Scientist: The target is the hydrogenase maturation factor HypA from Alphaproteobacteria.

Target sequence: MHEATVVDGLIRILIARAAASEITSIVAVKVVIGRLRGLDLRQIRGCFEIFSEGTVAEGAALEIVDIETRARCRGCGADYVVPRFRFACPSCGGSDADVTAGRELHVESFEGRQGARAPARDTVAAGTAAHAAHSASRGAAERR

Starting binder sequence: QPPRRVRVGLRLGFSRRELLEELLRELEEMRRRAEEAGDVEEAEFLARAMGVLARALLKEMAREEAAQ

Predicted structure:
């Protein structure tokens, strides 16, 4: 449920950012996921494989940086890792704490390749043909 | 050609406040089920966890109010 929504958002970001960067094939994606999010990482990977089909991200490796939940004890100030919501300070035994890590959920980066494309042609003026109100120079020579 | 790295840095899913609100609802339901099952230790553990997350939520709400 939440996993599918997260992956849908991930794929949408990848498509948009790959297009903006002229990348046609994403080969690797890095996401950061805090354990406080309660996401099943196997489901995240499964959804990613399915939802990426037919997109620029198809076949990409998904690297998940899994961030432990961390807290600071309010009684003694110790920092500690919190497994599965078990807030118990290892130094003093107190259970009152402030959460300091584990809420992360973001796309860090991706790696991709630009596809082959025709070399740019400085002189392809389309035939000069297209002198539309040409207004001016032969700059953006008209193309259809 | 070696692949290019593109930094994104965009958050997925819920805001920090929305995450905490959802987690609290889930923990409350889990606590109710533990109480109904007679699992006192689990219910107490969940109640303490809810307290920590509720404090985090109040801090997030205060931050949002100060930013308005």

All structures and effects on binding described here are computed predictions, not laboratory measurements.

What happens with L to F at position 19, in the binder's first helix, together with K to R at position 59, in its second?

Colleague: Predicted binding is stronger, and this variant becomes the running best. F19 keeps leucine's contacts with target R37 and R103, and its larger ring also reaches L36. R59 retains the salt bridge to target D98, adds one to D96 and hydrogen bonds to the A97 backbone, though it presses against the positively charged R74. This pair alone cannot show which mutation helps.

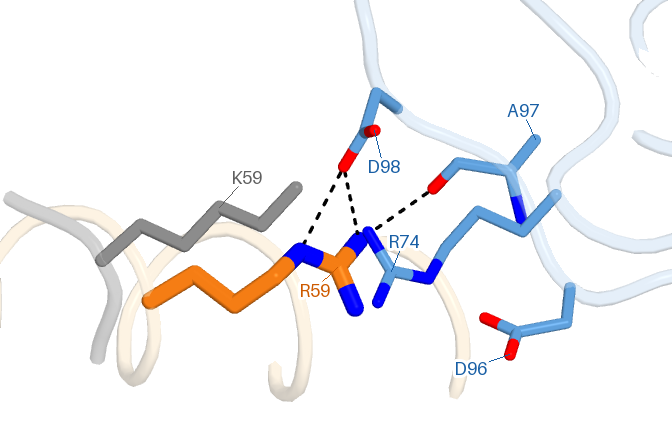
K to R at position 59 beside target R74, D96, A97 and D98, with the old side chain gray, the new one orange and target residues blue. Here and below, any dashes link polar atoms that lie close in one sampled model; the discussion ignores those that don't recur across predictions.

Scientist: With both carried forward, what about V to I at position 52, in the second helix?

Colleague: It scores about level with the running best and is not kept. Isoleucine rests on target F87 as valine does and extends to S95, while binder M30 meets target F85. The added contacts bring no clear benefit.

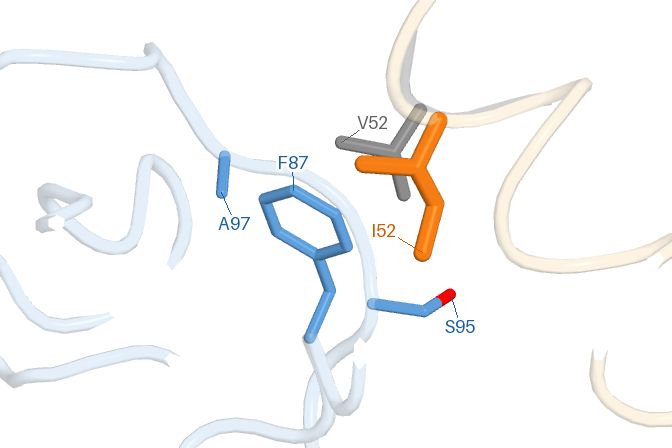
V to I at position 52, with target F87, S95 and A97.

Scientist: And G to F at position 13, in the loop after the binder's second strand?

Colleague: That comes out far behind in the prediction. Glycine only grazes target L105, whereas phenylalanine lies against it, but binder L12 loses target V107 and binder F14 loses target H2. The loop may need glycine's small size or backbone freedom to seat those neighbors.

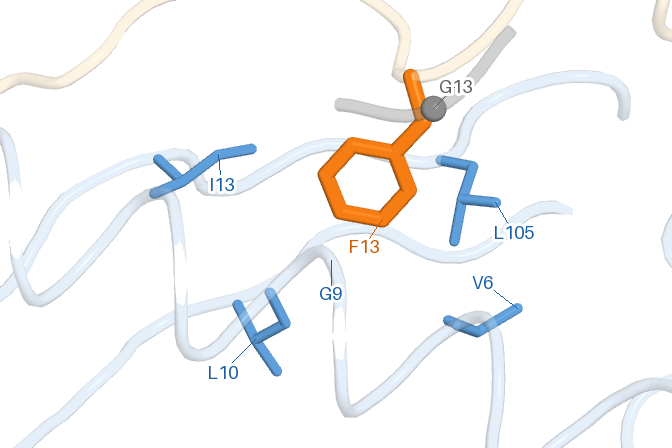
G to F at position 13, with the old binder laid onto the new pose near target V6, G9, L10, I13 and L105.

Scientist: How does L to Y at position 10, in the second strand, fare with L to I at position 23, in the first helix?

Colleague: The variant scores below the running best. Y10 preserves the contact with target I13 and the backbone hydrogen bond to V107, but binder L12 loses its packing against target H106 and V107. At position 23, leucine sits against target L36 and F85, while isoleucine only brushes L36 and R37. Either mutation could be responsible.

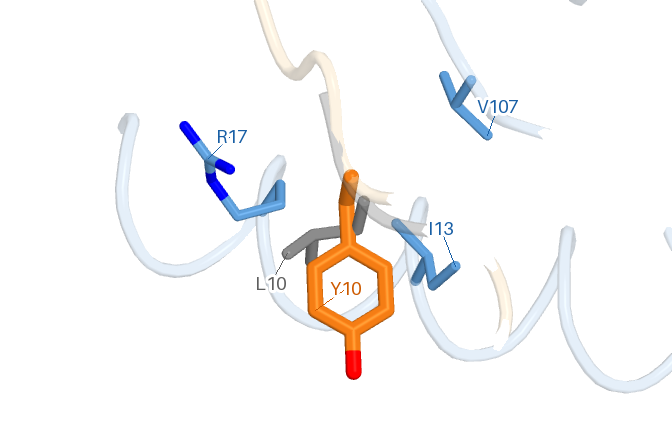
L to Y at position 10, with target I13, R17 and V107.

Scientist: What about L to V at position 10 alone?

Colleague: Predicted binding is weaker. The backbone bond to target V107 survives, but the shorter side chain no longer reaches I13. Binder L12 picks up target I13 while losing H106 and V107, and binder F14 loses target H2. Leucine's length seems to cover I13 and let the adjoining loop settle.

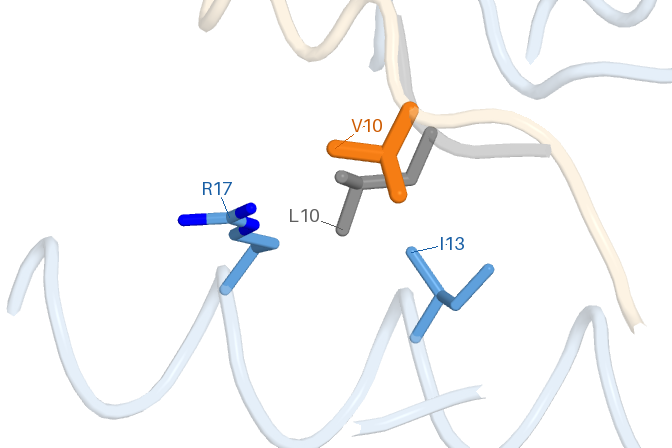
L to V at position 10, with target I13 and R17.

Scientist: In the same strand, what does R to V at position 11 do?

Colleague: It comes out behind in the prediction. Both side chains make only glancing contact with target I13, L105 and H106, so the contacts do not explain the drop.

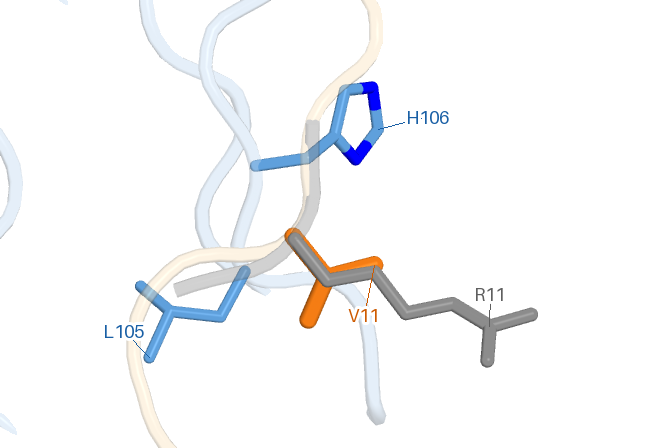
R to V at position 11, with target L105 and H106.

Scientist: And L to V at position 53, in the second helix?

Colleague: That scores far below the running best. Leucine lies against target F87, but the variant cannot be placed reliably on the target, so its contacts are unknown. Valine is shorter and less suited to a helix, which might undermine the surface holding that ring.

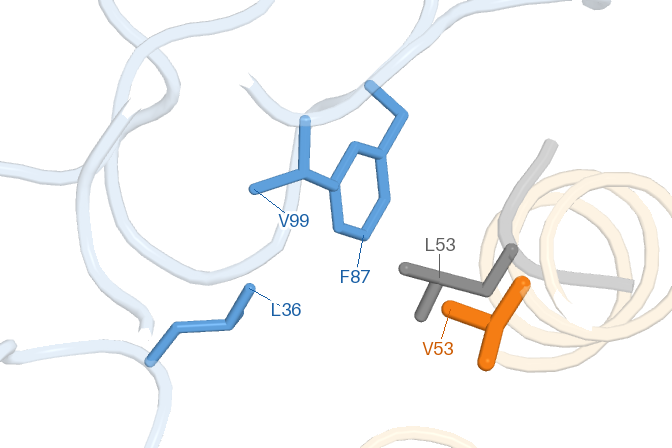
L to V at position 53, with target L36, F87 and V99.

Scientist: What follows from V to N at position 8, between the binder's strands?

Colleague: Predicted binding is much weaker. Valine nestles against target V107 and F110. Asparagine hydrogen bonds to target R17 and the V107 backbone but gives up F110, and binder G9 and L10 lose their backbone bonds to target V107. The new polar contacts appear to be a poor exchange for nonpolar packing and strand pairing.

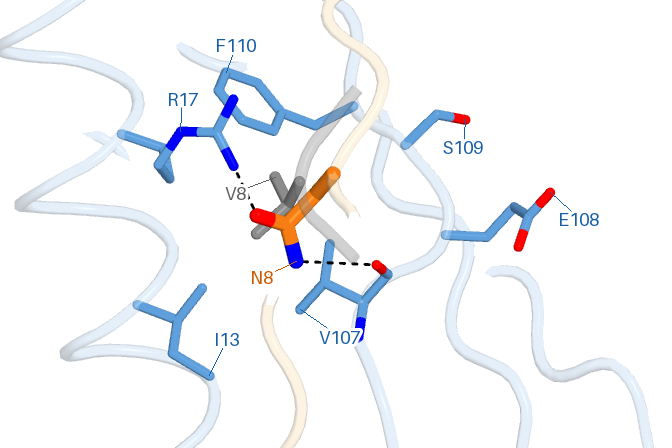
V to N at position 8, with target I13, R17, V107, E108, S109 and F110.

Scientist: Take F to Y at position 19 with E to D at position 22, both in the first helix. How do they compare?

Colleague: They fall far behind the running best in the prediction. Y19 keeps target R37 and R103 but loses L36. D22 touches and hydrogen bonds to target H2, which glutamate scarcely meets. Tyrosine's hydroxyl may be awkward beside a nonpolar patch, or aspartate may weaken the helix; the effects cannot be separated here.

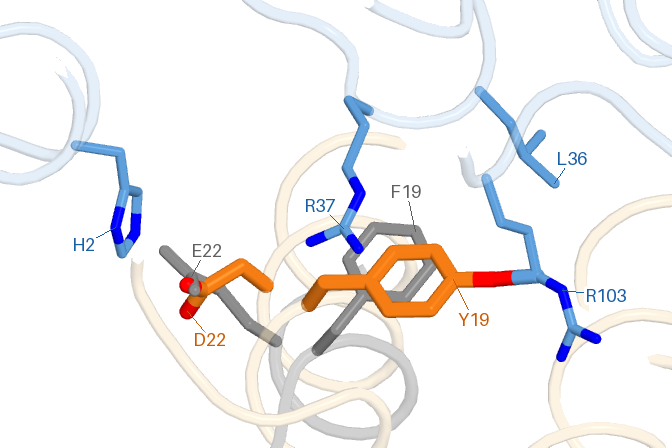
F to Y at position 19 and E to D at position 22, with target H2, L36, R37 and R103.

Scientist: In the first strand, what about R to D at position 5 with V to M at position 6?

Colleague: This variant scores far below the running best, with no dependable bound arrangement. Beforehand, R5 lies across target S109 and E111, forming a salt bridge with the latter, and binder V6 meets target F110 through both backbone and side chain. Aspartate could repel E111, and methionine favors a strand less than valine does, but neither is tested alone.

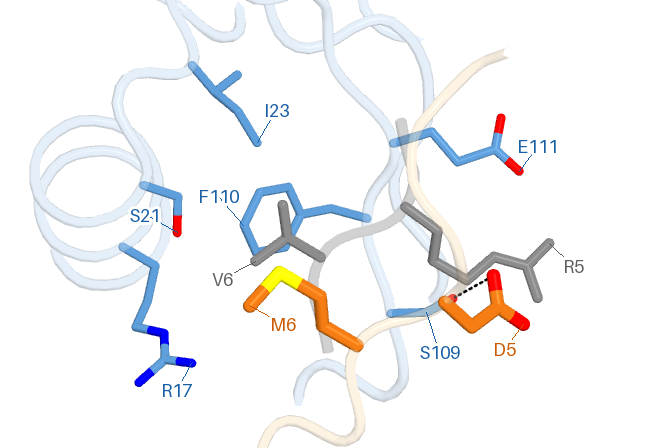
R to D at position 5 and V to M at position 6, with target R17, S21, I23, S109, F110 and E111.

Scientist: What happens with R to K at position 59, restoring the starting residue?

Colleague: It comes out ahead in the prediction and becomes the running best. Lysine keeps the salt bridge to target D98, gives up D96 and A97, and no longer crowds R74, which may ease charge repulsion. Elsewhere, the backbone of binder F14 gains a hydrogen bond to target R37. Since F19 is now the only difference from the start, it accounts for the gain over that design.

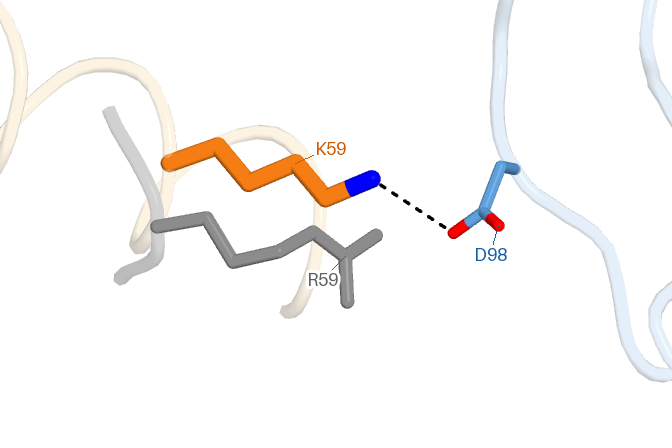
R to K at position 59, with the old binder laid onto the new pose near target D98.

Scientist: From there, how about P to Q at position 3, in the opening loop, with R to V at position 55, in the second helix?

Colleague: Predicted binding is far weaker. Proline fits against target V27, E111, G112 and R113. Glutamine hydrogen bonds to E111 and R113 but stays packed against only V27 and E111. V55 has no lasting contact, whereas arginine meets target R74, forms a salt bridge with D96 and bonds to the A97 backbone. Losing proline's rigidity, arginine's reach or both could matter.

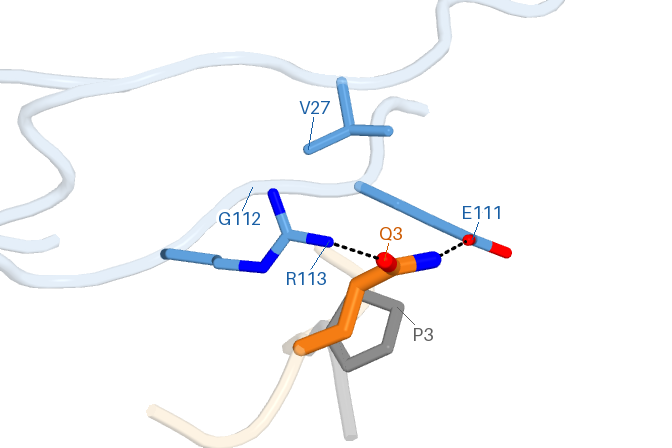
P to Q at position 3, with target V27, E111, G112 and R113.

Scientist: And L to F at position 10, in the second strand?

Colleague: It scores far below the running best. Phenylalanine still touches target I13 and keeps the backbone bond to V107, so its own contacts do not explain the result. Alongside the valine and tyrosine variants, this suggests that the site prefers leucine's particular shape.

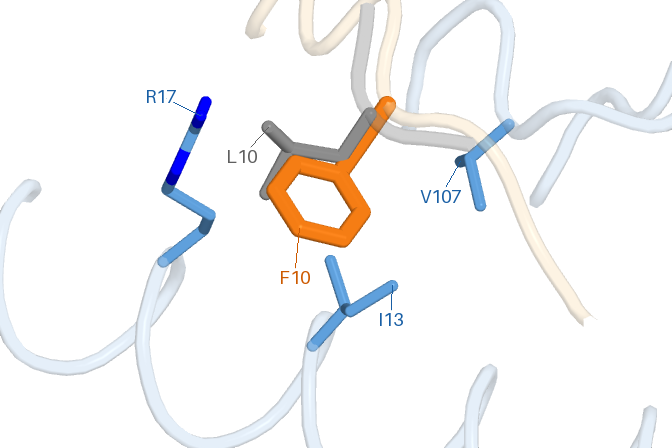
L to F at position 10, with target I13, R17 and V107.

Scientist: What does A to M at position 49 do in the second helix?

Colleague: The prediction puts it far behind and offers no trustworthy placement of the binder. Alanine's methyl group sits directly against target F87, so there may be no room for a long side chain.

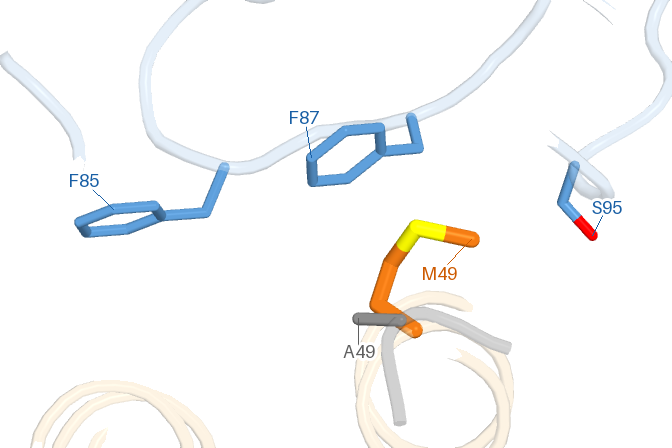
A to M at position 49, with target F85, F87 and S95.

Scientist: One helical turn earlier, what about F to R at position 45?

Colleague: Predicted binding is essentially unchanged, and F45 stays. Phenylalanine leans on target F85 and R86. Arginine still meets R86, despite their like charges, and hydrogen bonds to the backbones of target R84 and F85. Those bonds may offset the lost aromatic packing.

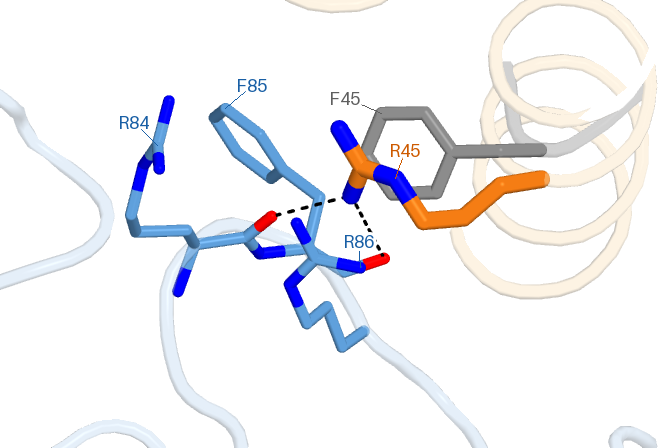
F to R at position 45, with target R84, F85 and R86.

Scientist: How does A to V at position 49 fare?

Colleague: It scores far below the running best, and its position on the target is uncertain. Even this modest enlargement fares as poorly as methionine, supporting the idea that the helix needs a very small residue where it meets target F87.

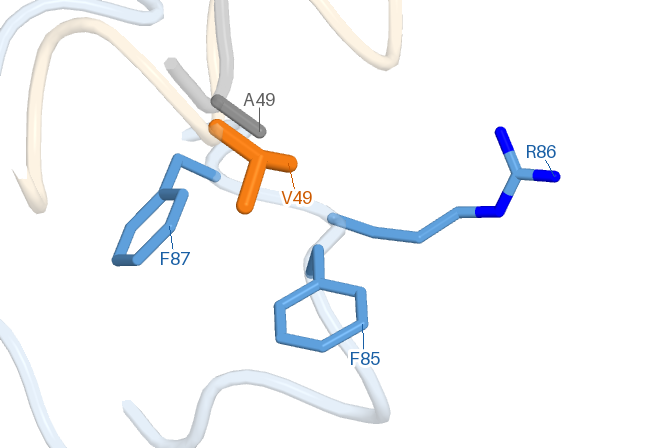
A to V at position 49, with the variant laid onto the earlier design's pose near target F85, R86 and F87.

Scientist: And A to E at position 67, near the binder's C terminus?

Colleague: It comes out about even in the prediction and is not carried forward. Neither residue makes a sustained contact with the target, so the added charge is probably too remote to matter.

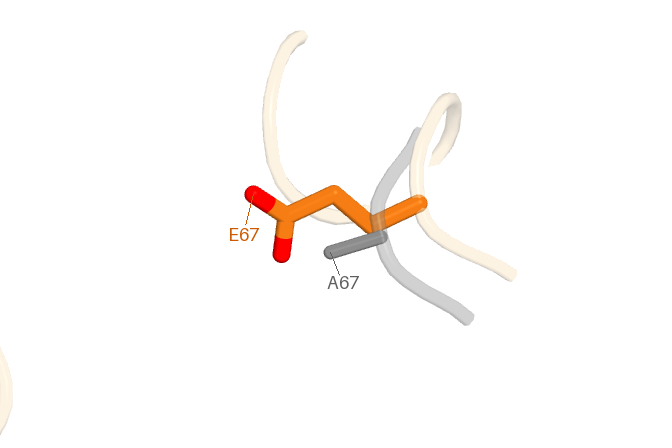
A to E at position 67, with no target residue close enough to be drawn.

Scientist: What about F to P at position 14, in the loop before the first helix?

Colleague: Predicted binding is stronger, making this the running best. Proline gives up phenylalanine's contact with target H2 but keeps the backbone hydrogen bond to R37. Binder V52 gains a contact with target A97, while binder R4 loses its bond to target Q114. Proline may hold the loop in a suitable shape, though the contacts alone do not establish that.

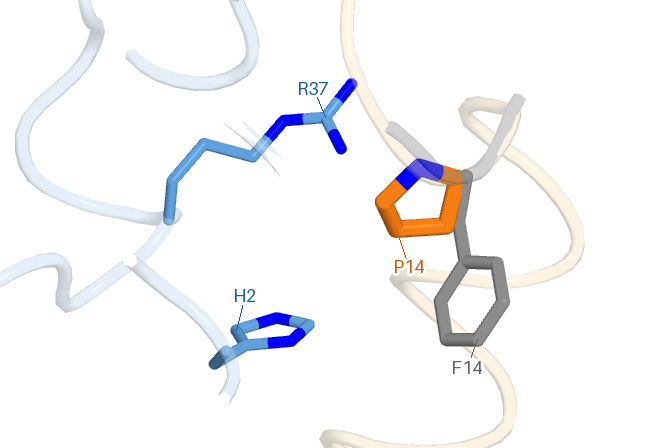
F to P at position 14, with target H2 and R37.

Scientist: Which design is best overall?

Colleague: The one carrying F to P at position 14 and L to F at position 19, which scores far above the start and has a confidently predicted interface.

Final binder sequence: QPPRRVRVGLRLGPSRREFLEELLRELEEMRRRAEEAGDVEEAEFLARAMGVLARALLKEMAREEAAQ

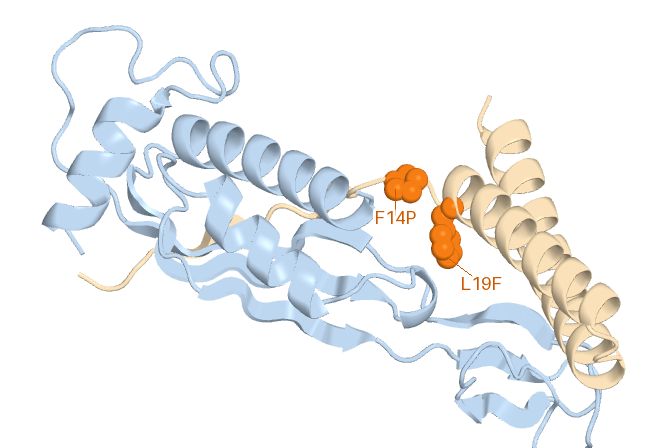
The whole final complex, with the target pale blue, the binder pale orange and the side chains that differ from the start as orange spheres.

Scientist: So what does this target want from a binder?

Colleague: The predictions favor an extended segment that pairs its backbone with the target from L105 to G112, supported by nonpolar side chains. Binder V8 covers target V107 and F110, binder L10 fits against target I13, and binder L12 lies among target V6, L10 and L105. The following loop does best with glycine at 13 and proline at 14, and arginine is preferred to valine at 11 for unclear reasons.

On the helices, they favor phenylalanine at 19 against target L36 and R37, small alanine at 49 and leucine at 53 around target F87, and lysine over arginine at 59 opposite target D98. Binder P3, R5, V6, E22, L23 and R55 look worth keeping, although their evidence comes from paired mutations. Positions 45, 52 and 67 tolerate the replacements tried.

The predictions argue against enlarging position 49, shortening 53, putting a polar side chain at 8 or a bulky one at 13, and exchanging leucine at 10 for a shorter or aromatic residue. They give little reason to add contacts at the expense of the existing strand pairing and close nonpolar fit.